The binder covers one helix and its flanking loops on the GST N-terminal domain of the probable glutathione S-transferase MSR-1 from Nicotiana plumbaginifolia. This surface runs from a loop rich in serine and glycine to a hydrophobic strip bordered by arginines. All structures and binding changes described here are computed, not measured.

Target sequence: NNVVLLDFSGSSFGMRLRIALALKGIKYEAKEENLSDKSPLLLEMNPVHKKIPILIHNGKPICESLNILEYIDEVWHEKC

Starting minibinder, 85 residues: GPSADDVIRLAQTLRDKAKVMIEKYKNDYSKKALVDDAYHEEYDLERLISTLKNGHVKSANLAAFDRVLQDFAAKSEVFIFIRNQ

Here is the predicted structure of the unmutated complex.
């Protein structure tokens, strides 16, 4: 189970995502993006909008902040 | 590593700074986007504070929260604006 977050650590919505992941105890790798020099990975994973945040779960990109929150809740739904 | 009290204190500091910024600029239309961000940030910080005070937050998560908050404080447009005033 591999989780990568492409994000900018100063982003308001990125903070919400990182807190959500931490609360659920999900291990993830954070990859810091430079908004002035978008990485090849960013351009590959979100070719349409070329924006962060992107959650990559087992190679599958989930783009757009609200979609990512919904995805986290669905995949790691509330269980004790 | 950071204690729960350390993380709570940092979150409270950031939340309080956001509240002060909101109160100062809420009627300044030129700052609307920053104030909107500050409202969202204040809300999220308040929820985190509540969770930490009520909670069974594992010590491993405390280090993660501290890192998230420290990075955010340094790089957020809202907090950069506050710092430059």
């Amino acid at each position: 189970n591999n989780v990568v977050l492409l994000d900018f650590s100063g982003s308001s919505f990125g903070m919400r995502l990182r807190i959500a992941l931490a609360l659920k105890g999900i291990k993830y790798e954070a990859k810091e993006e430079n908004l002035s020099d978008k990485s090849p990975l960013l351009l590959e994973m979100n070719p349409v909008h070329k924006k962060i945040p992107i959650l990559i779960h087992n190679g599958k990109p989930i783009c757009e902040s609200l979609n990512i929150l919904e995805y986290i809740d669905e995949v790691w739904h509330e269980k004790c | 590593g950071p204690s729960a009290d350390d993380v709570i204190r940092l979150a409270q500091t950031l939340r309080d700074k956001a509240k002060v910024m909101i109160e100062k600029y809420k009627n300044d239309y030129s700052k609307k986007a920053l104030v909107d961000d500050a409202y969202h940030e204040e809300y999220d910080l308040e929820r985190l504070i509540s969770t930490l005070k009520n909670g069974h937050v594992k010590s491993a998560n405390l280090a993660a929260f501290d890192r998230v908050l420290q990075d955010f404080a340094a790089k957020s447009e809202v907090f950069i604006f506050i710092r430059n005033q």

The binder initially lays its second and third helices across the site. Its L45, L48, F65 and F72 cover the strip of target M15, I19, A22 and L23, while its D44 and K75 pair with target R16 and E32, respectively. Each round mutates the parent, meaning the best design so far.

## Round 1: position 76

With S to F at position 76, the binder is predicted to perform far worse than the parent. This loop serine only grazes target G10, and the mutant cannot be placed reliably on the target. A large ring may not fit so near the target's backbone.

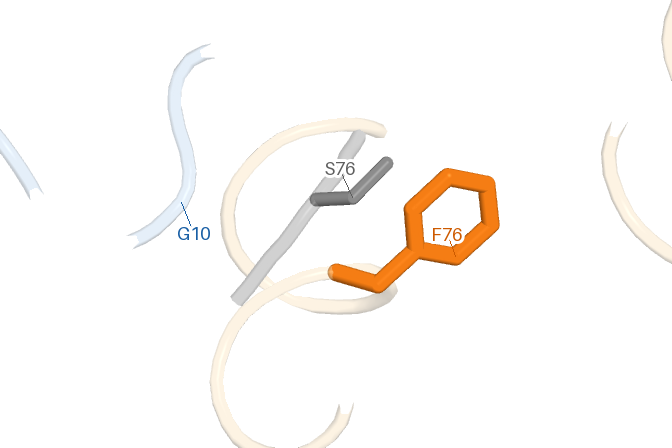
S to F at position 76 beside target G10, with the old side chain in gray, the new in orange and the target in blue. Only one of the repeated predictions is pictured each time, with dashes for its possible hydrogen bonds; only those that persist from model to model count as bonds in the text.

## Round 2: position 64

The predicted effect of A to S at position 64 is neutral. Both side chains, on helix 3, just brush target A22, so the added hydroxyl seems to find nothing useful to do. The parent keeps alanine.

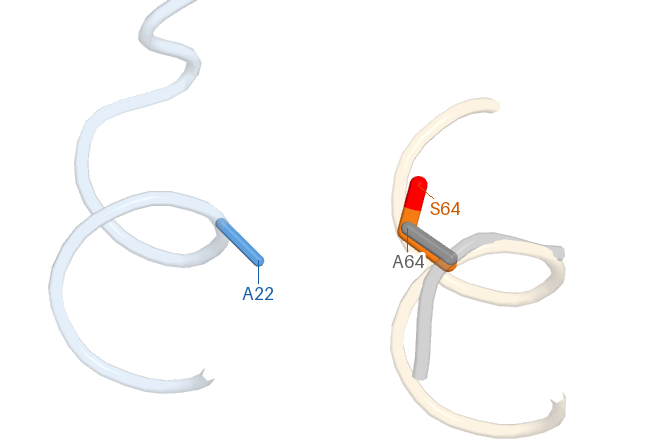
A to S at position 64, near target A22.

## Round 3: positions 44 and 72

If you make D to Q at position 44 and F to W at position 72, modelled binding falls sharply. No dependable complex emerges. Glutamine gives up the charge that pairs with target R16, while tryptophan may crowd the phenylalanine's seat on target G10, S11, S12 and M15. Either could be responsible.

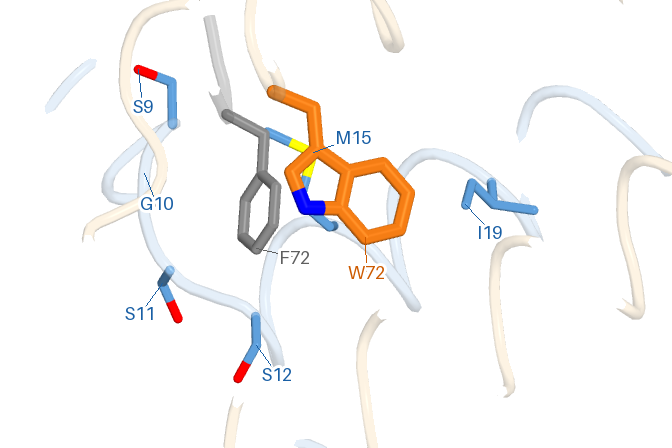
F to W at position 72, with target S9 through S12, M15 and I19.

## Round 4: positions 44 and 65

Per the model, D to L at position 44 with F to W at position 65 probably impairs recognition severely. Leucine cannot form the salt bridge to target R16, and tryptophan enlarges a ring resting on target I19, A22 and L23. The bound arrangement becomes uncertain, and this round alone cannot separate the two effects.

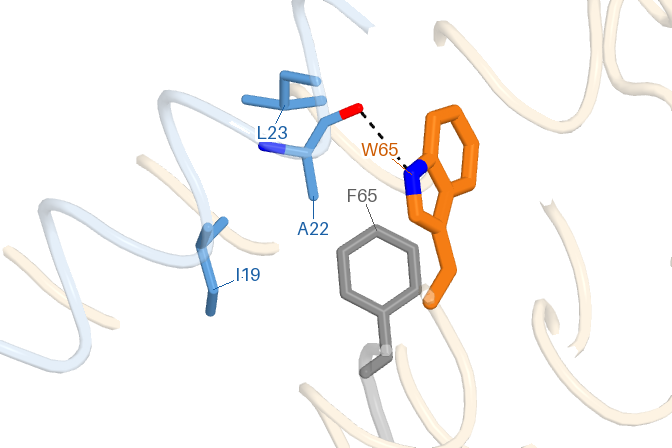
F to W at position 65, with target I19, A22 and L23.

## Round 5: positions 45 and 76

For L to Y at position 45 with S to R at position 76, the predicted call is much weaker binding. The parent's L45, on helix 2, lies against target M15, and its S76 skims target G10. Both replacements are larger, so crowding is plausible, but there is no trustworthy structure to confirm it.

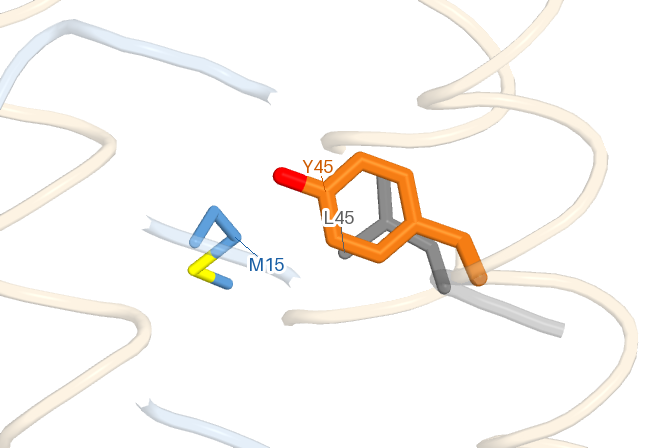
L to Y at position 45, beside target M15.

## Round 6: position 72

With F to Y at position 72, the binder is predicted to perform on a par with the parent. Tyrosine covers the same target residues, G10, S11, S12 and M15, although binder L45 loses its contact with M15. The hydroxyl appears tolerated without adding anything, and the parent is unchanged.

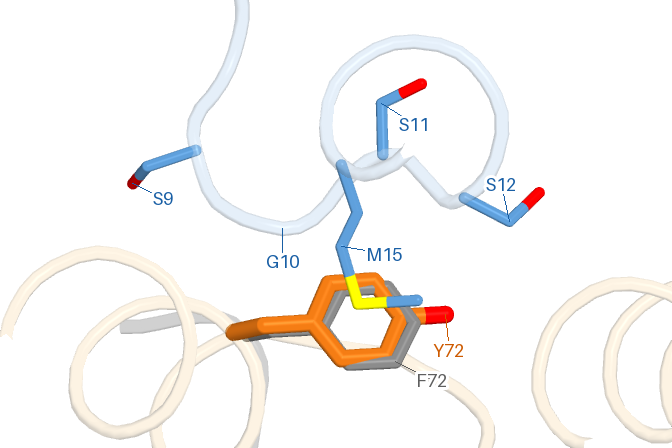
F to Y at position 72, with target S9 through S12 and M15.

## Round 7: positions 41 and 75

The computed effect of E to L at position 41 with K to L at position 75 is strongly negative. In the parent, E41 rests on target S12, while K75 lies against target F8, hydrogen bonds to S9 and pairs with E32. Leucine side chains cannot make such polar links, which may explain why no convincing complex forms.

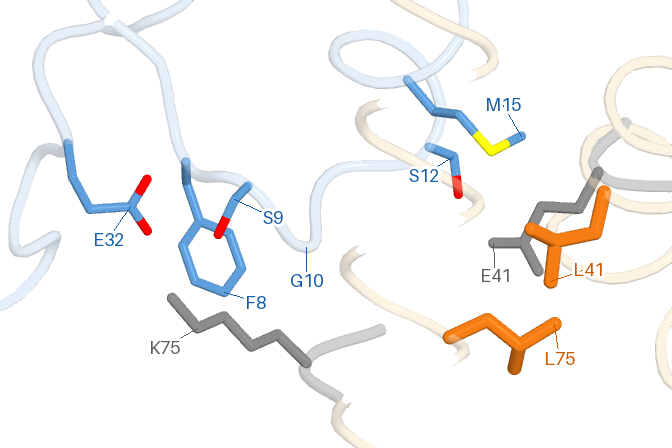
K to L at position 75 and E to L at position 41, laid onto the parent's pose near target F8, S9, S12 and E32.

## Round 8: positions 41 and 61

If you make E to R at position 41 and N to D at position 61, predicted binding goes down. Binder R41 and D37 both gain hydrogen bonds to target S12. However, position 61 loses its bond to the backbone of target A22, plausibly because aspartate lacks asparagine's donor group. Binder K75 also parts from target E32, and F72 from target S11. The losses apparently outweigh the gains.

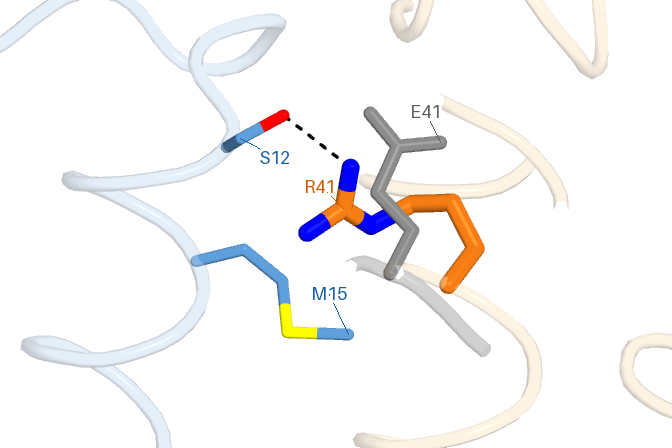
E to R at position 41, with target S12 and M15.

## Round 9: positions 41 and 75

Per the model, E to R at position 41 with K to R at position 75 probably impairs recognition. Binder R41 and D37 again bond to target S12, and R41 reaches M15, but its positive charge now sits near target R16. R75 keeps lysine's links to target S9 and E32 while losing F8. Binder D44, L48 and F72 also lose some packing, so repulsion and a looser fit may both contribute.

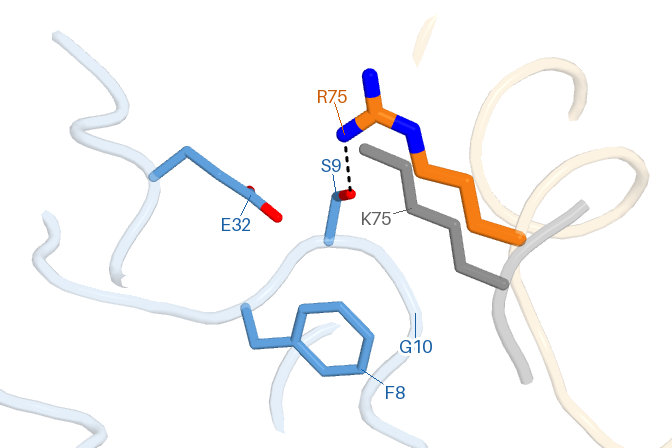
K to R at position 75, with target F8, S9, G10 and E32.

## Round 10: positions 44 and 69

For D to A at position 44 with L to G at position 69, the prediction is greatly reduced binding. The binder finds no clear placement. Alanine removes the salt bridge to target R16, and although L69 hardly reaches target M15, glycine could destabilize helix 3. Every variant lacking D44 has fared badly, though always with a second mutation present.

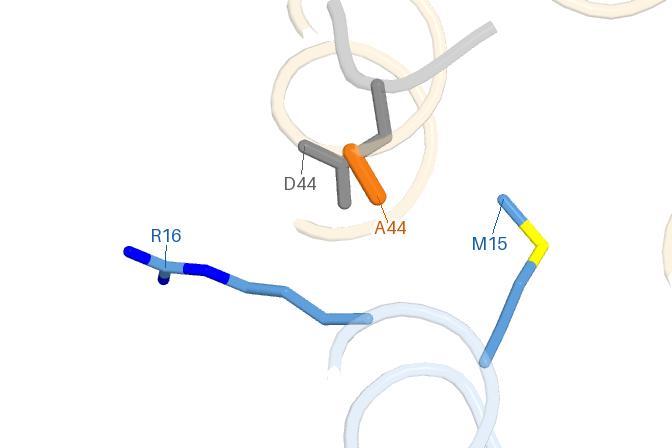
D to A at position 44, with target M15 and R16.

## Round 11: position 65

With F to W at position 65 alone, the binder is predicted to perform better than the parent. The larger ring keeps target I19 and A22 and trades L23 for R18. Binder D37, H40 and R47 gain contacts with target S12, R16 and L23, respectively. Meanwhile binder L45 leaves target M15, V68 leaves R18, and N61 loses its bond to A22.

The benefit may come from this wider resettling as much as from the ring. It also suggests that round 4 suffers from the leucine at 44, or from the combination. This variant becomes the parent.

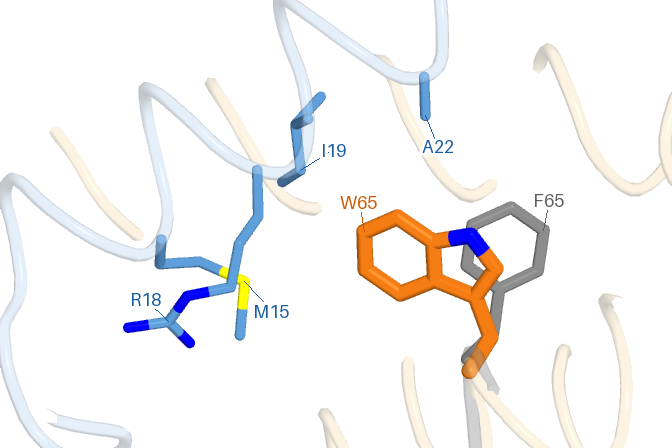
F to W at position 65, with the old binder laid onto the new pose beside target M15, R18, I19 and A22.

## Round 12: position 68

The predicted effect of V to I at position 68 is positive. In the current parent this helix 3 valine sits against target M15, as does the isoleucine. With the partner unchanged, the extra carbon may simply fill the space beside the methionine better. I68 is carried forward with W65.

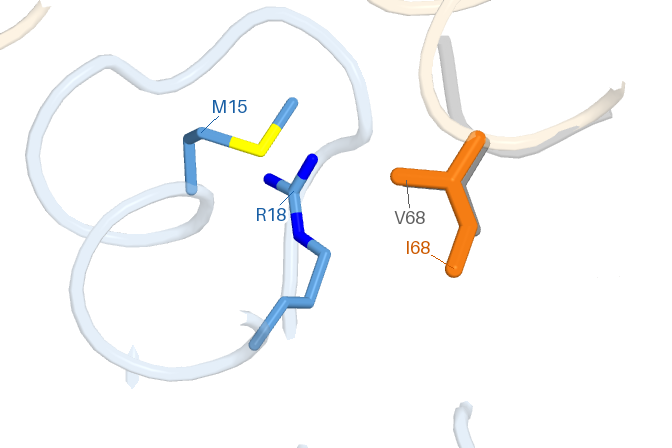
V to I at position 68, with target M15 and R18.

## Round 13: positions 65 and 72

If you make W to L at position 65 and F to V at position 72, modelled binding goes up. L65 covers target I19 and A22 and exchanges R18 for L23, while V72 keeps target M15 but releases G10 and S12. The binder shifts, so that its D37 hydrogen bonds to target S12, H40 moves from target R16 to F13, and E41 meets M15. E41 gives up a hydrogen bond to S12, and binder R47 leaves L23.

Smaller aliphatic side chains may let the helices seat more favorably, though neither mutation can be credited alone. Both enter the parent.

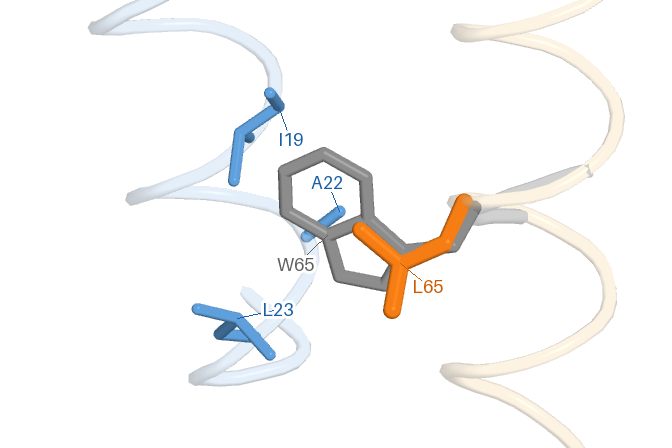
W to L at position 65, with the old binder laid onto the new pose beside target I19, A22 and L23.

## Round 14: position 30

Per the model, S to D at position 30 probably leaves recognition intact. Neither residue at this loop position makes lasting contact with the target, which likely explains why the added charge matters little. The parent keeps serine.

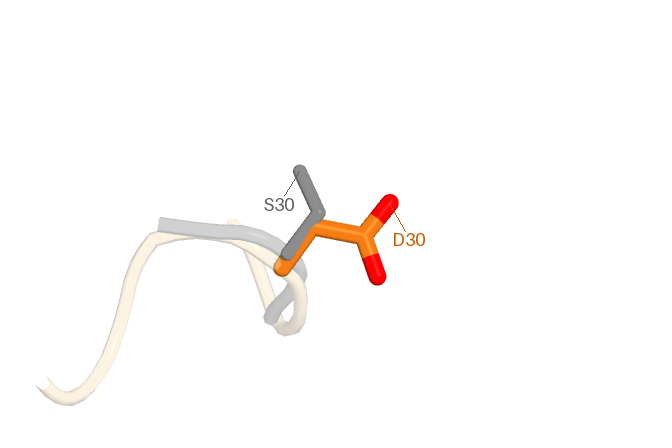
S to D at position 30, with no target residue near enough to draw.

## Round 15: positions 40 and 41

For H to F at position 40 with E to L at position 41, the predicted call is a large loss of binding. F40 still meets target F13, and L41 keeps target M15 but drops S12. Binder D37 also loses packing on S12, and E77 loses its contact with target F8 and its backbone bond to G10. A greasier helix 2 may suit the polar surroundings of S12 poorly and unsettle the adjoining loop contacts.

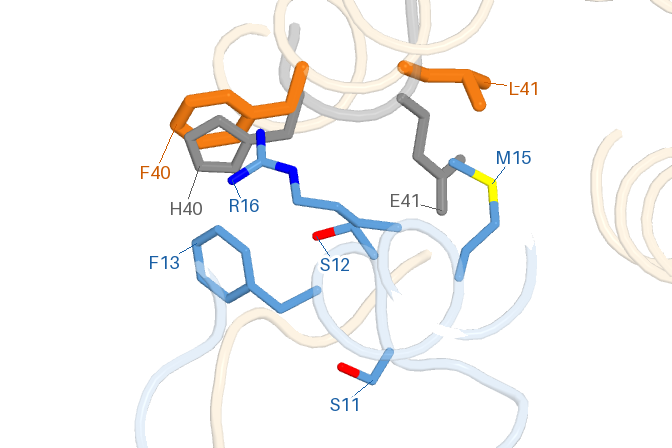
H to F at position 40 and E to L at position 41, with target S12, F13, M15 and R16.

## Round 16: positions 41 and 57

With E to Q at position 41 and V to K at position 57, the binder is predicted to perform worse than the parent. Q41 holds target M15 but not S12, and loop residue 57 loses its faint touch on target L23.

The binder shifts, gaining backbone bonds from its S59 and A60 to target G25 and L23, with A60 also resting on L23. In exchange, binder N61 loses its bond to L23, and D37 and E77 lose packing on target S12 and F8. The trade seems unfavorable, but which mutation drives it is unclear.

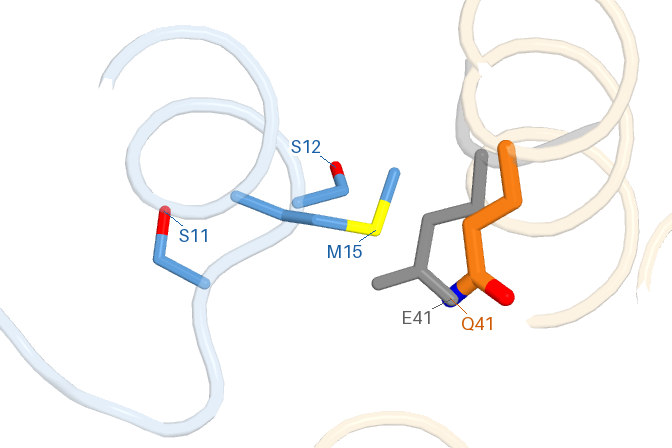
E to Q at position 41, with target S11, S12 and M15.

## Round 17: position 48

The computed effect of L to A at position 48 is neutral. Leucine covers target I19 and L23, whereas alanine scarcely reaches I19, and binder I68 loses I19 too. Binder V57 now settles on L23, which may compensate. The parent retains leucine.

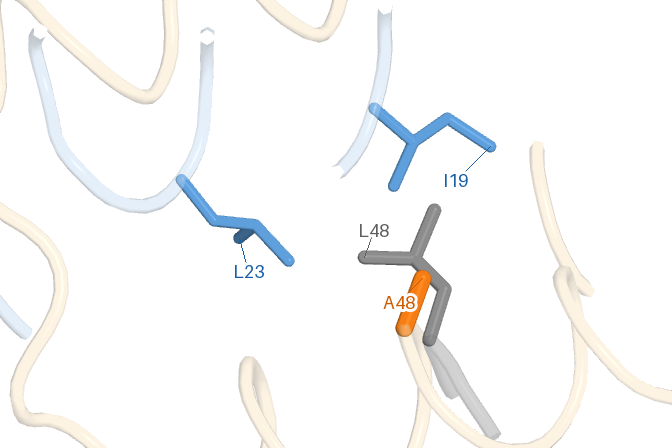
L to A at position 48, with target I19 and L23.

## Round 18: position 77, asparagine

If you make E to N at position 77, predicted binding stays put. The shorter side chain, on helix 4, loses target F8, but the residue keeps its packing and backbone hydrogen bond with target G10. The F8 contact therefore looks dispensable. The mutation is not carried forward.

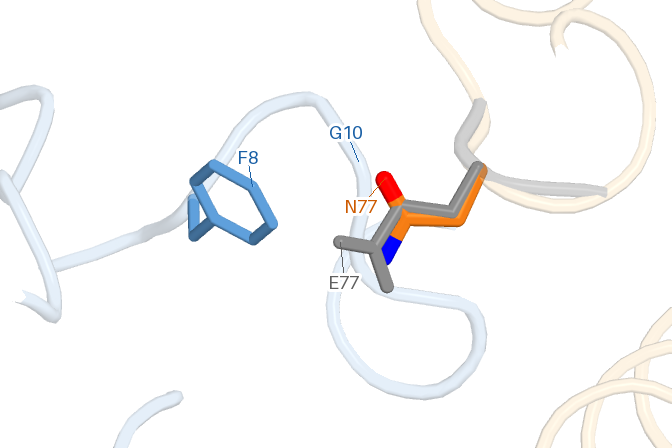
E to N at position 77, with target F8 and G10.

## Round 19: position 77, glutamine

Per the model, E to Q at position 77 probably leaves recognition unchanged. Glutamine preserves glutamate's contacts with target F8 and G10, including the backbone bond. As with asparagine, the negative charge appears unnecessary, and the parent stands.

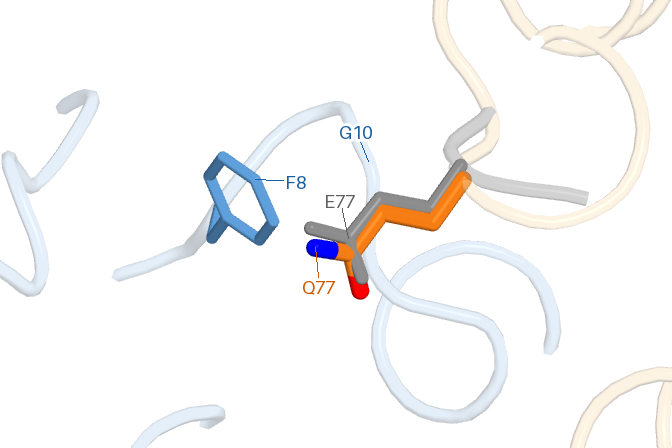
E to Q at position 77, with target F8 and G10.

## The best design and what the target favors

The best design is the round 13 variant, which is predicted to bind far better than the start, with a confidently modelled interface. Its net mutations are F to L at position 65, V to I at position 68 and F to V at position 72.

Final sequence: GPSADDVIRLAQTLRDKAKVMIEKYKNDYSKKALVDDAYHEEYDLERLISTLKNGHVKSANLAALDRILQDVAAKSEVFIFIRNQ

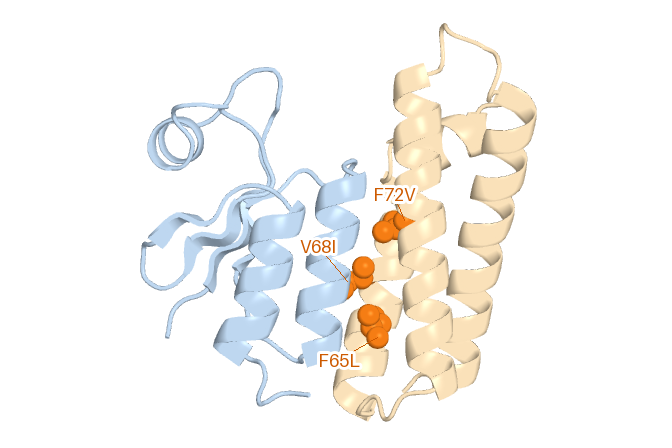
The final complex, with the target in pale blue, the binder in pale orange and the side chains that differ from the start as orange spheres.

The predictions favor an aliphatic face over the target's hydrophobic strip: binder L65 on target I19, A22 and L23, I68 on R18 and I19, and L45 and V72 on M15. Aromatics can serve at 65 and 72, but leucine and valine together do best. Binder L48 adds to this face, yet can shrink to alanine with little predicted change.

Around the strip, the predictions favor keeping polar side chains: binder D44 paired with target R16, D37 and E41 at S12, H40 on F13, N61 bonded to the backbone of L23, and K75 beside S9. Support for these comes from contacts and paired mutations, so their individual importance is uncertain. At binder position 77, glutamate, glutamine and asparagine all serve, and each preserves the backbone bond to target G10.

The predictions argue against a bulky residue at binder position 76, against combinations that remove the charge at 44, and against combinations that replace E41 with leucine, arginine or glutamine. They favor refining the hydrophobic fit along helix 3 while preserving the polar rim.